A nanobody against a clostridial LysR family regulator

The target was a LysR family transcriptional regulator from Clostridia, possibly a single domain of it.

Target sequence: MQVRFKLWLEEGGEQVFGEGIYELLLAVERLGSINQAARFLHMSYRQAWGHIQKTERRLGVKLLVRQVGGPAGGGARLTPEAEDMLRRYHSFCLDVGKSLNDLYARHFIHPADG

Starting nanobody: EVQLVESGGGLVQAGGSLRLSCAASGRTFSDYYMGWFRQAPGKERTFVARINWFGSSTYYADSVKGRFTISRDNAKNTVYLQMNSLKPEDTAIYYCAAGLVPSESGDADYWGQGTQVTVSS

Predicted structure:
Amino acid sequence: MQVRFKLWLEEGGEQVFGEGIYELLLAVERLGSINQAARFLHMSYRQAWGHIQKTERRLGVKLLVRQVGGPAGGGARLTPEAEDMLRRYHSFCLDVGKSLNDLYARHFIHPADG
Amino acid sequence: EVQLVESGGGLVQAGGSLRLSCAASGRTFSDYYMGWFRQAPGKERTFVARINWFGSSTYYADSVKGRFTISRDNAKNTVYLQMNSLKPEDTAIYYCAAGLVPSESGDADYWGQGTQVTVSS
């Protein structure tokens, strides 16, 4: 028997950051393009861009820097704020997972006397 | 660099069970989505299952859904594939894969050498 959970952050009753936007931003960082990231994650460009914009509005920060066209063309990369959110969400999920496993063990495997 | 080593393959009769393990090097294991792929003789490698970096989300190919279960133990740097109700069609080399993003298309960052699973009728 093992504990399972889902984790997302909310503000004002709406999700502002969860695994969906985490995966999308990681794919943009790796692929350098929203369109390529969307294809990689099996969603339309419109769905991917809309998700990012909604998250930007809800968090109050920019997540992408668009590159103006040049010899190599345009694209997208993460802002420092987006990179920081990715690191924080990742570590937070790991810490919550460890804490839940410890709590599960205390209550279901090695119950305390009190 | 990440190294992945699979174990637990072998010969089993149809209807039987096997558990595959994949041991990963280093503390970077908790950075990765982990997955299993398989390659049947004369065919391309295909997706089997994947799990996110803390184990809360899993996804399965339709052909194994309900029969196979992926899990991970980040304290042991190990991912598992429990295979139940095995069929001859499950015969393949099974590969462990790791990537910073989820993938179903075989473009993971790191791969193991594979372990043979043979299901006899």

All structures and binding outcomes here were computed, and none was tested experimentally. Residues are numbered sequentially along each chain, without an antibody numbering scheme.

The starting binder sat mainly against the target's helices. In CDR1, Ser30 and Asp31 hydrogen-bonded to target His90, and Tyr33 to target Glu19 and Glu23. In CDR2, Asn52 also bonded to target Glu19, Trp53 nestled among target Glu19, Tyr22, Tyr89, His90, Cys93 and Leu94, and residues 54 to 56 reached the target's N-terminal segment. In CDR3, Val101 rested on target Leu26, Arg30 and Phe40, while Asp109 formed a salt bridge with that arginine.

Mutant 1. Phe54→Tyr/Val101→Leu improved predicted binding over the starting design. In CDR2, Tyr54 kept the phenylalanine's contacts with target Phe5, Cys93 and Leu94. In CDR3, the longer Leu101 added target Ala27 to the patch valine had covered. Fuller hydrophobic packing may have helped, though neither mutation was tested alone. Both were carried forward.

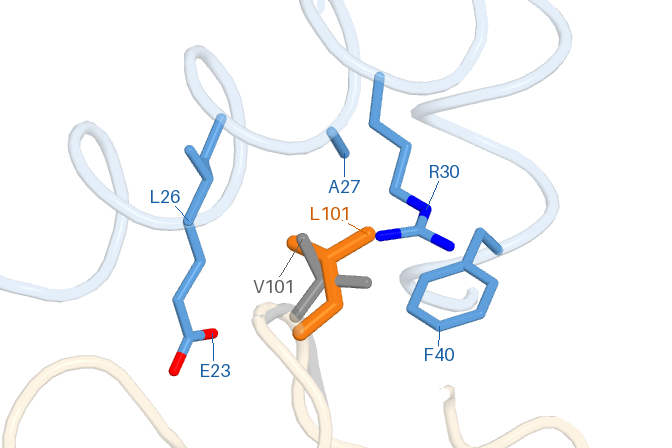
Val101→Leu near target Leu26, Ala27, Arg30 and Phe40, with the old side chain gray, the new one orange and target residues blue. Only one of the repeated predictions is pictured each time, with dashes for its possible hydrogen bonds; the description keeps to bonds found in a majority of the models.

Mutant 2. Carrying Ser56→Gly/Ser57→Trp, the binder was predicted to bind better than the best design so far. Gly56 gave up serine's packing and backbone hydrogen bond at target Phe5. Next door in CDR2, where Ser57 had only grazed the target, Trp57 lay against target Lys6 and Glu19. Either extra room at 56 or extra surface at 57 could have outweighed the losses. Both mutations were kept.

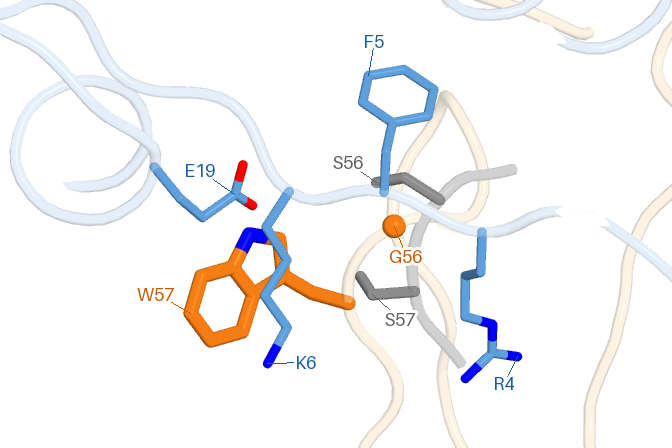
Ser56→Gly/Ser57→Trp beside target Arg4, Phe5, Lys6 and Glu19.

Mutant 3. For Tyr54→Glu/Asp109→Glu, predicted binding was far lower, and the complex could not be modelled reliably. Tyr54 had packed against target Phe5 and Cys93, whereas Asp109 had by now only brushed target Arg30. Putting a charge on a hydrophobic patch seemed the likelier problem, although the two effects were not separated.

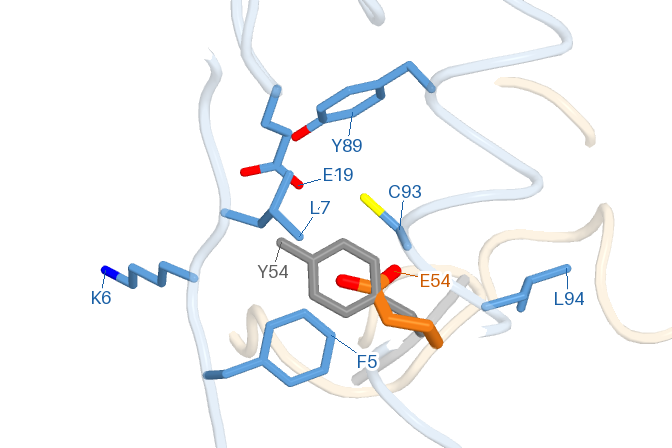
Tyr54→Glu among target Phe5, Leu7, Glu19, Cys93 and Leu94.

Mutant 4. The Asp31→Ser/Asp107→Leu mutant had weaker computed binding than the best design so far. Ser31 in CDR1 lost aspartate's hydrogen bond to target His90. In CDR3, Leu107 packed on target Phe40, which Asp107 had scarcely reached. The lost bond may have mattered more than the added hydrophobic contact, and the pair was dropped.

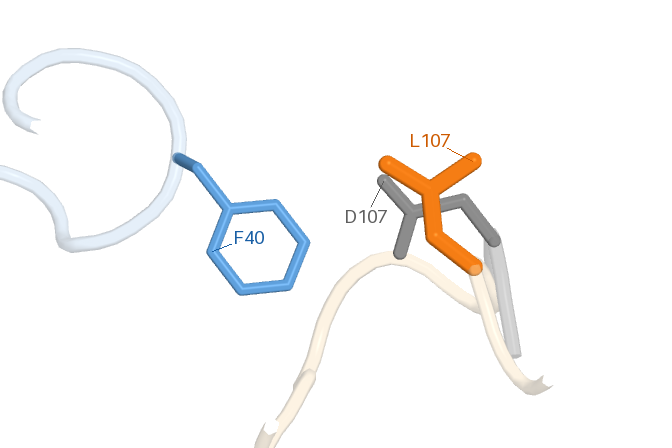
Asp107→Leu next to target Phe40.

Mutant 5. Trp57→Ser/Leu101→Ile against the best design so far was roughly a tie in predicted binding. Ser57 replaced tryptophan's packing with a hydrogen bond to target Glu19. Ile101 held target Leu26, Ala27 and Phe40 but let go of Arg30. Gains and losses may have cancelled, and tryptophan was evidently dispensable in this combination. Neither mutation was adopted.

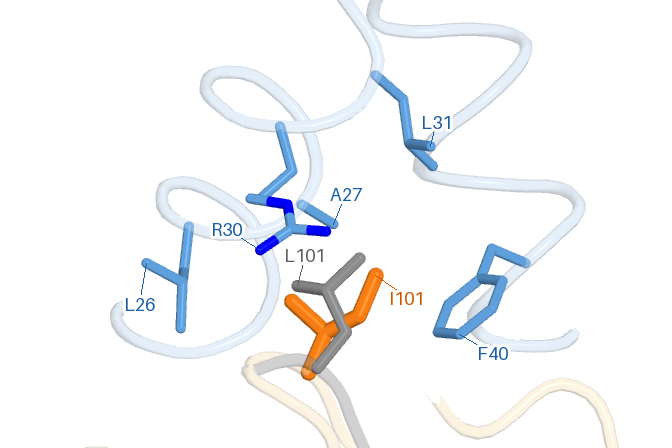
Leu101→Ile facing target Leu26, Ala27, Arg30, Leu31 and Phe40.

Mutant 6. With Gly56→Leu, the binder was expected to attach far less firmly. Glycine had only skimmed target Arg4, Phe5 and Lys6. Leucine reached target Val3, Phe5, Gly97 and Leu100, but binder Thr58 lost a hydrogen bond to target Arg4. The added bulk probably disturbed how CDR2 lay along the N-terminal segment, so more contact did not mean a better design.

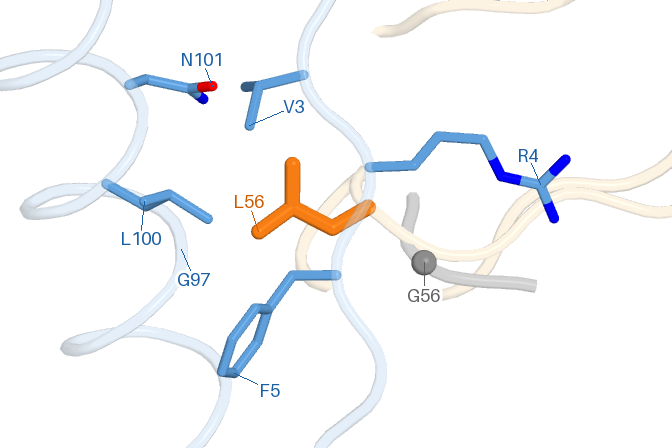
Gly56→Leu near target Val3, Arg4, Phe5, Gly97 and Leu100.

Mutant 7. Asn52→Gly/Leu101→Ala greatly weakened predicted binding and left the binder's placement uncertain. Asn52 had hydrogen-bonded to target Glu19, and Leu101 had covered target Leu26, Ala27, Arg30 and Phe40. Trimming both presumably removed support from CDR2 and CDR3 at once, so neither could be singled out.

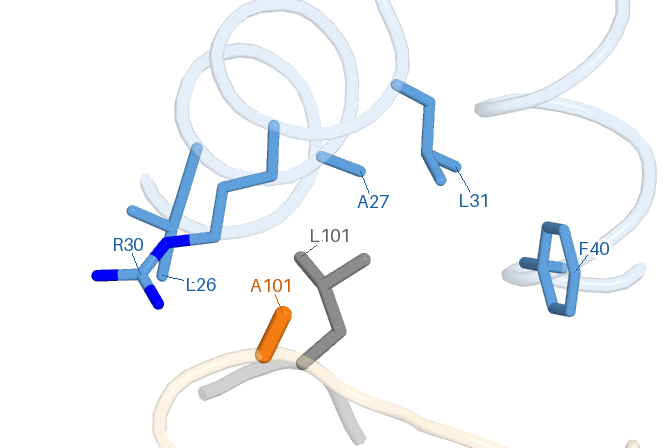
Leu101→Ala opposite target Leu26, Ala27, Arg30, Leu31 and Phe40.

Mutant 8. Carrying Tyr33→Ile/Tyr54→Trp, the binder was predicted to bind much worse, with no dependable model of the complex. Tyr33 in CDR1 had rested on target Glu23, and isoleucine offers neither a ring nor a hydroxyl to that acidic surface. Tryptophan needed more room than Tyr54 beside target Phe5 and Cys93. Either change could have been responsible.

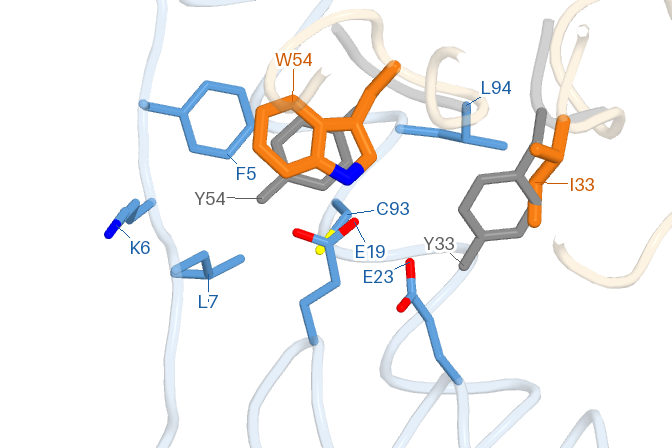
Tyr33→Ile/Tyr54→Trp with target Phe5, Glu19, Glu23, Cys93 and Leu94.

Mutant 9. For Trp53→Phe, predicted binding was higher. Phenylalanine kept this CDR2 position packed against target Tyr22, His90, Cys93 and Leu94, while giving up contact with Tyr89 and tryptophan's hydrogen bonding to His90. Binder Tyr33 gained a hydrogen bond to target Glu19. The smaller ring may have let its neighbours settle more comfortably. This became the best design so far.

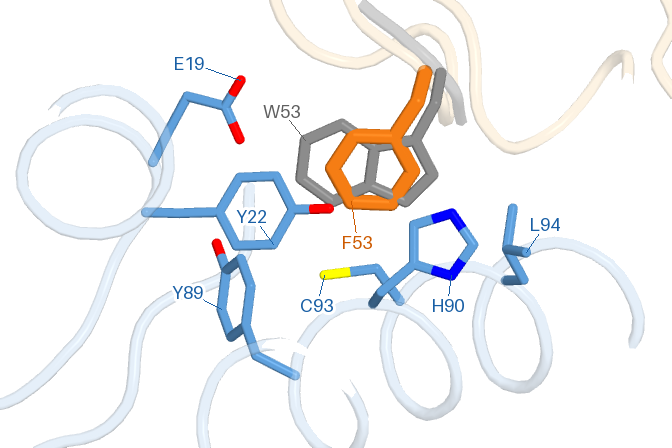
Trp53→Phe among target Tyr22, Tyr89, His90, Cys93 and Leu94.

Mutant 10. The Trp57→Thr mutant had weaker computed binding than the best design so far. Threonine hydrogen-bonded to the backbone of target Phe5 but left tryptophan's packing on Lys6 and Glu19 behind. Nearby bonds shifted too: Tyr54 exchanged the backbone of target Leu7 for Glu19, which Tyr33 released. Since serine had been tolerated in mutant 5, this rearrangement may explain more than size alone. Trp57 stayed.

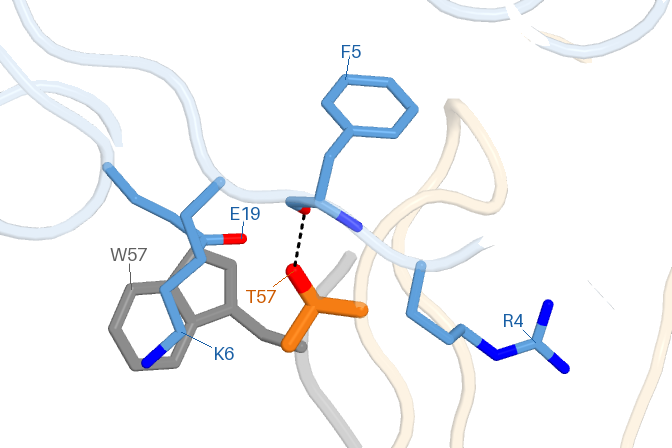
Trp57→Thr beside target Arg4, Phe5, Lys6 and Glu19.

Mutant 11. Phe53→Ala/Gly56→Glu against the best design so far was a heavy loss in predicted binding, and no convincing binding arrangement emerged. Alanine removed the ring that had sat among target Tyr22, His90, Cys93 and Leu94. Glutamate added bulk and charge where leucine had already fared badly. Both were plausible causes.

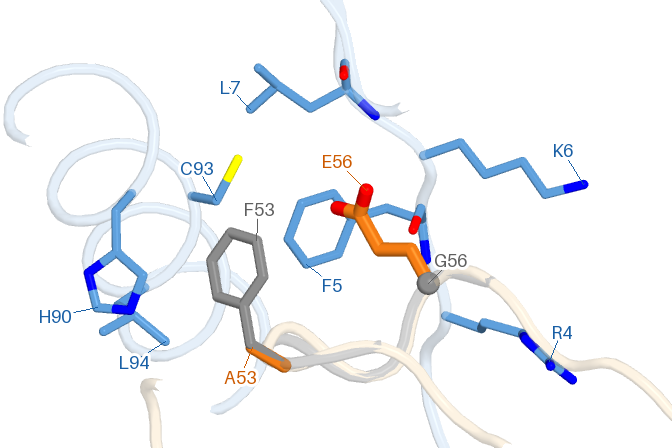
Phe53→Ala/Gly56→Glu laid onto the earlier design's pose, near target Arg4, Phe5, His90, Cys93 and Leu94.

Mutant 12. With Asp109→Ser, the binder was expected to attach about as firmly as before. Asp109 in CDR3 had formed a salt bridge with target Arg30 in the best design so far, whereas serine made no lasting contact. The bridge apparently contributed little, as is common for charge pairs exposed to water. Asp109 was retained.

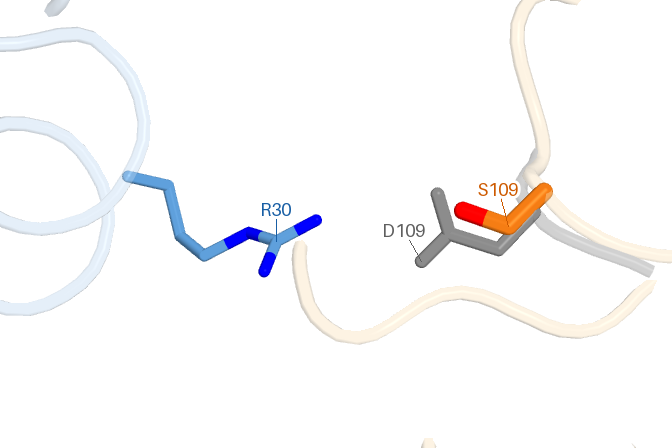
Asp109→Ser near target Arg30.

Mutant 13. Tyr54→Trp sharply weakened predicted binding. Tryptophan packed on target Phe5, Glu19, Cys93 and Leu94, but lost tyrosine's hydrogen bond to the backbone of target Leu7. Binder Tyr33 also lost its bond to target Glu19, and Asn52 its packing there. The larger ring probably crowded this corner, and it could by itself have accounted for the result of mutant 8.

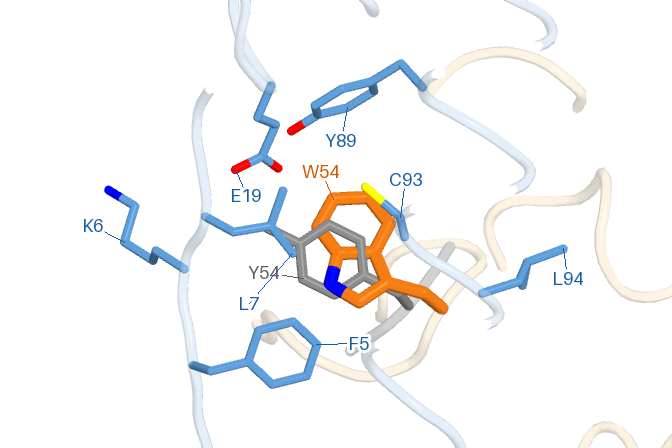
Tyr54→Trp among target Phe5, Leu7, Glu19, Cys93 and Leu94.

Mutant 14. Carrying Gly56→Asp, the binder was predicted to bind far worse and could not be placed with confidence. Glycine had lain lightly against target Arg4, Phe5 and Lys6, and those basic neighbours did not make an acid welcome. Together with the leucine result, this suggested limited space, or a CDR2 backbone shape that glycine adopts more easily.

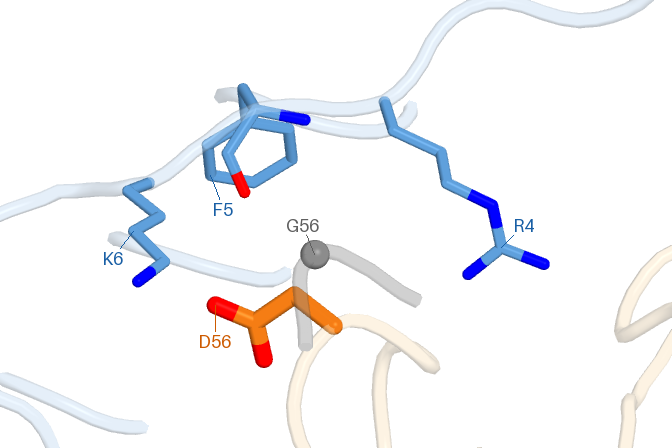
Gly56→Asp beside target Arg4, Phe5 and Lys6.

Mutant 15. For Tyr54→Phe/Trp57→Thr, predicted binding was lower. Phe54 packed on target Phe5, Glu19, Cys93 and Leu94 but had no hydroxyl for the Leu7 backbone. Thr57 traded tryptophan's packing for hydrogen bonds to target Glu19 and the Phe5 backbone, and binder Thr58 lost its bond to target Arg4. Threonine alone had already caused a drop, so the value of the tyrosine hydroxyl remained unclear.

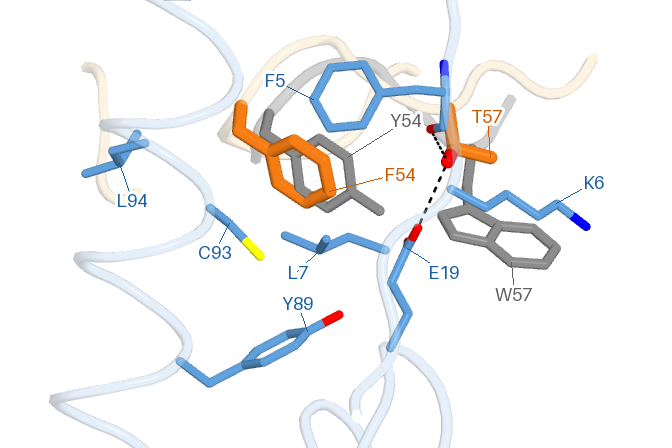
Tyr54→Phe/Trp57→Thr with target Phe5, Lys6, Leu7, Glu19 and Cys93.

Mutant 16. The Asp109→Lys mutant had computed binding on a par with the best design so far. Lysine lost the salt bridge to target Arg30 and found no stable partner, while binder Leu100 came to rest on that arginine. That even charge reversal was tolerated reinforced the view that position 109 mattered little. The mutation was not kept.

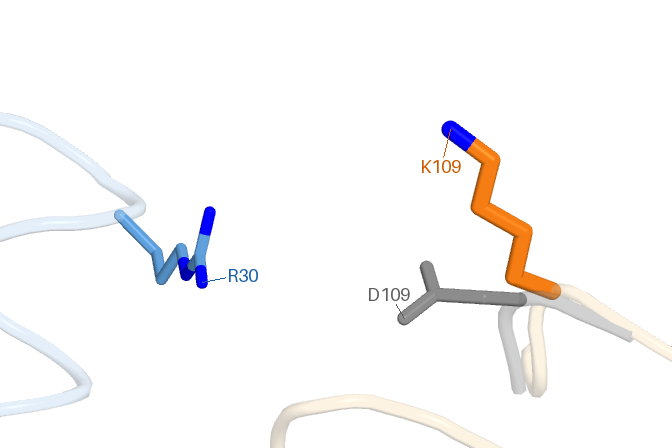
Asp109→Lys near target Arg30.

Mutant 17. Ser30→Gly/Asn52→Ser against the best design so far left the mutant behind in predicted binding. Gly30 in CDR1 preserved the backbone hydrogen bond to target His90 but lost serine's packing on Leu94. The shorter Ser52 hardly reached target Glu19, which asparagine had both bonded to and packed against, and Tyr33 lost its bond there too. A new bond from Trp57 to that glutamate apparently did not compensate.

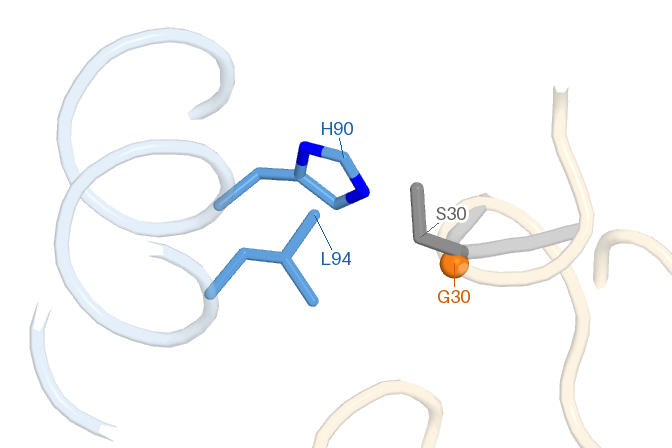
Ser30→Gly beside target His90 and Leu94.

Mutant 18. With Gly55→Asn/Leu101→His, the binder was expected to attach much less firmly, and its position on the target was unresolved. Gly55 in CDR2 had just grazed target Arg4, while Leu101 had covered target Leu26, Ala27, Arg30, Leu31 and Phe40. A polar histidine probably suited that largely hydrophobic patch poorly, though asparagine may also have strained the CDR2 turn.

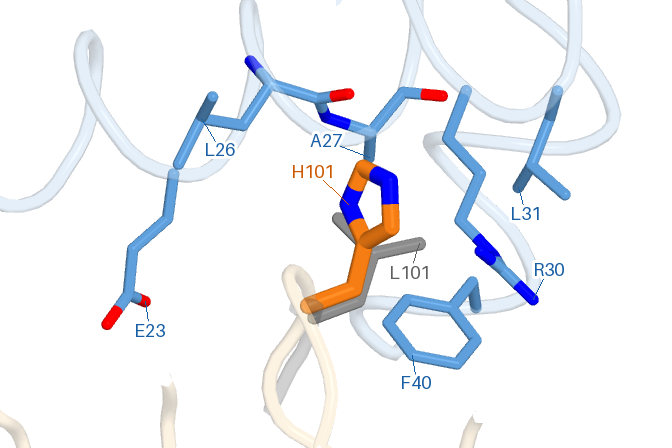
Leu101→His facing target Leu26, Ala27, Arg30, Leu31 and Phe40.

Mutant 19. Asp31→Leu/Tyr54→Asp greatly weakened predicted binding, and the binder docked differently. Asp54 made no consistent contact where tyrosine had engaged target Phe5, Leu7 and Cys93. Leu31, lacking aspartate's bond to target His90, now lay on target Leu26, Ala27, Arg30 and Phe40, the patch previously held by CDR3. Losing both original contacts may have favored this poorer arrangement.

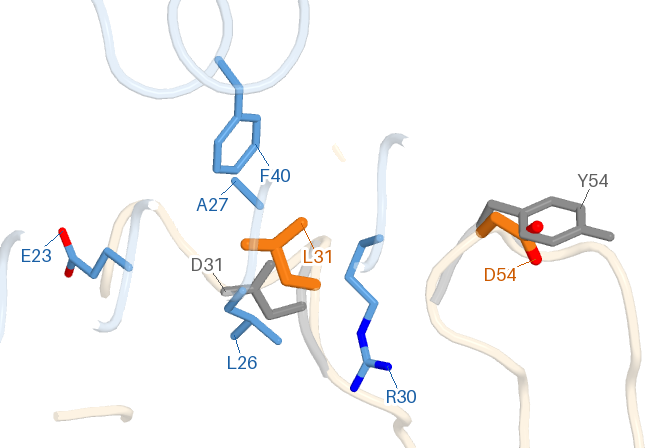
Asp31→Leu/Tyr54→Asp with the old binder laid onto the new pose, showing target Leu26, Ala27, Arg30 and Phe40.

The best design overall was mutant 9, carrying Trp53→Phe/Phe54→Tyr/Ser56→Gly/Ser57→Trp/Val101→Leu. Its interface was modelled with confidence, and its predicted binding was far better than that of the starting design.

Final sequence: EVQLVESGGGLVQAGGSLRLSCAASGRTFSDYYMGWFRQAPGKERTFVARINFYGGWTYYADSVKGRFTISRDNAKNTVYLQMNSLKPEDTAIYYCAAGLLPSESGDADYWGQGTQVTVSS

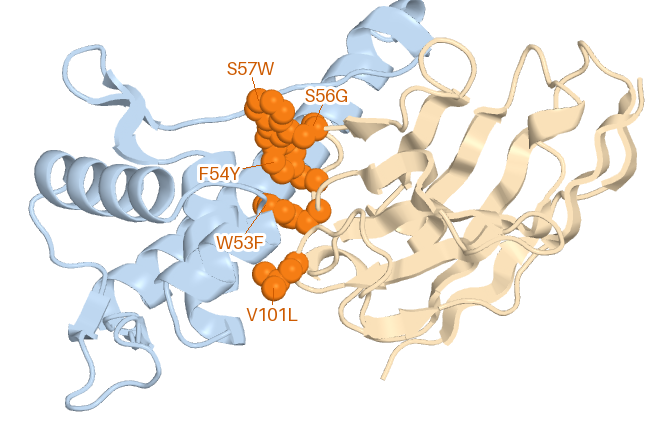
The whole final complex, with the target pale blue, the binder pale orange and side chains that differ from the start shown as orange spheres.

The predictions favor a binder that covers two hydrophobic areas of this target with side chains of moderate size. Around target Phe5, Tyr22, His90, Cys93 and Leu94, they favor phenylalanine at binder position 53 and tyrosine at 54, whose hydroxyl can reach the target's Leu7 backbone. On target Leu26, Ala27, Leu31 and Phe40, they favor an aliphatic residue at 101, with leucine the best supported and isoleucine a plausible alternative.

Polar contacts appear to support this packing: binder Tyr33 and Asn52 at target Glu19, Asp31 at target His90, and Thr58 at target Arg4. The evidence for these is indirect, since none was mutated alone. Along the target's N-terminal segment, the predictions favor glycine at 56 and prefer tryptophan to threonine at 57. Position 109 appears flexible despite its salt bridge.

The clearest things to avoid are tryptophan at 54 and leucine or aspartate at 56. Acids at 54, alanine at 53, and alanine or histidine at 101 also look unfavorable, although each was seen only alongside another mutation.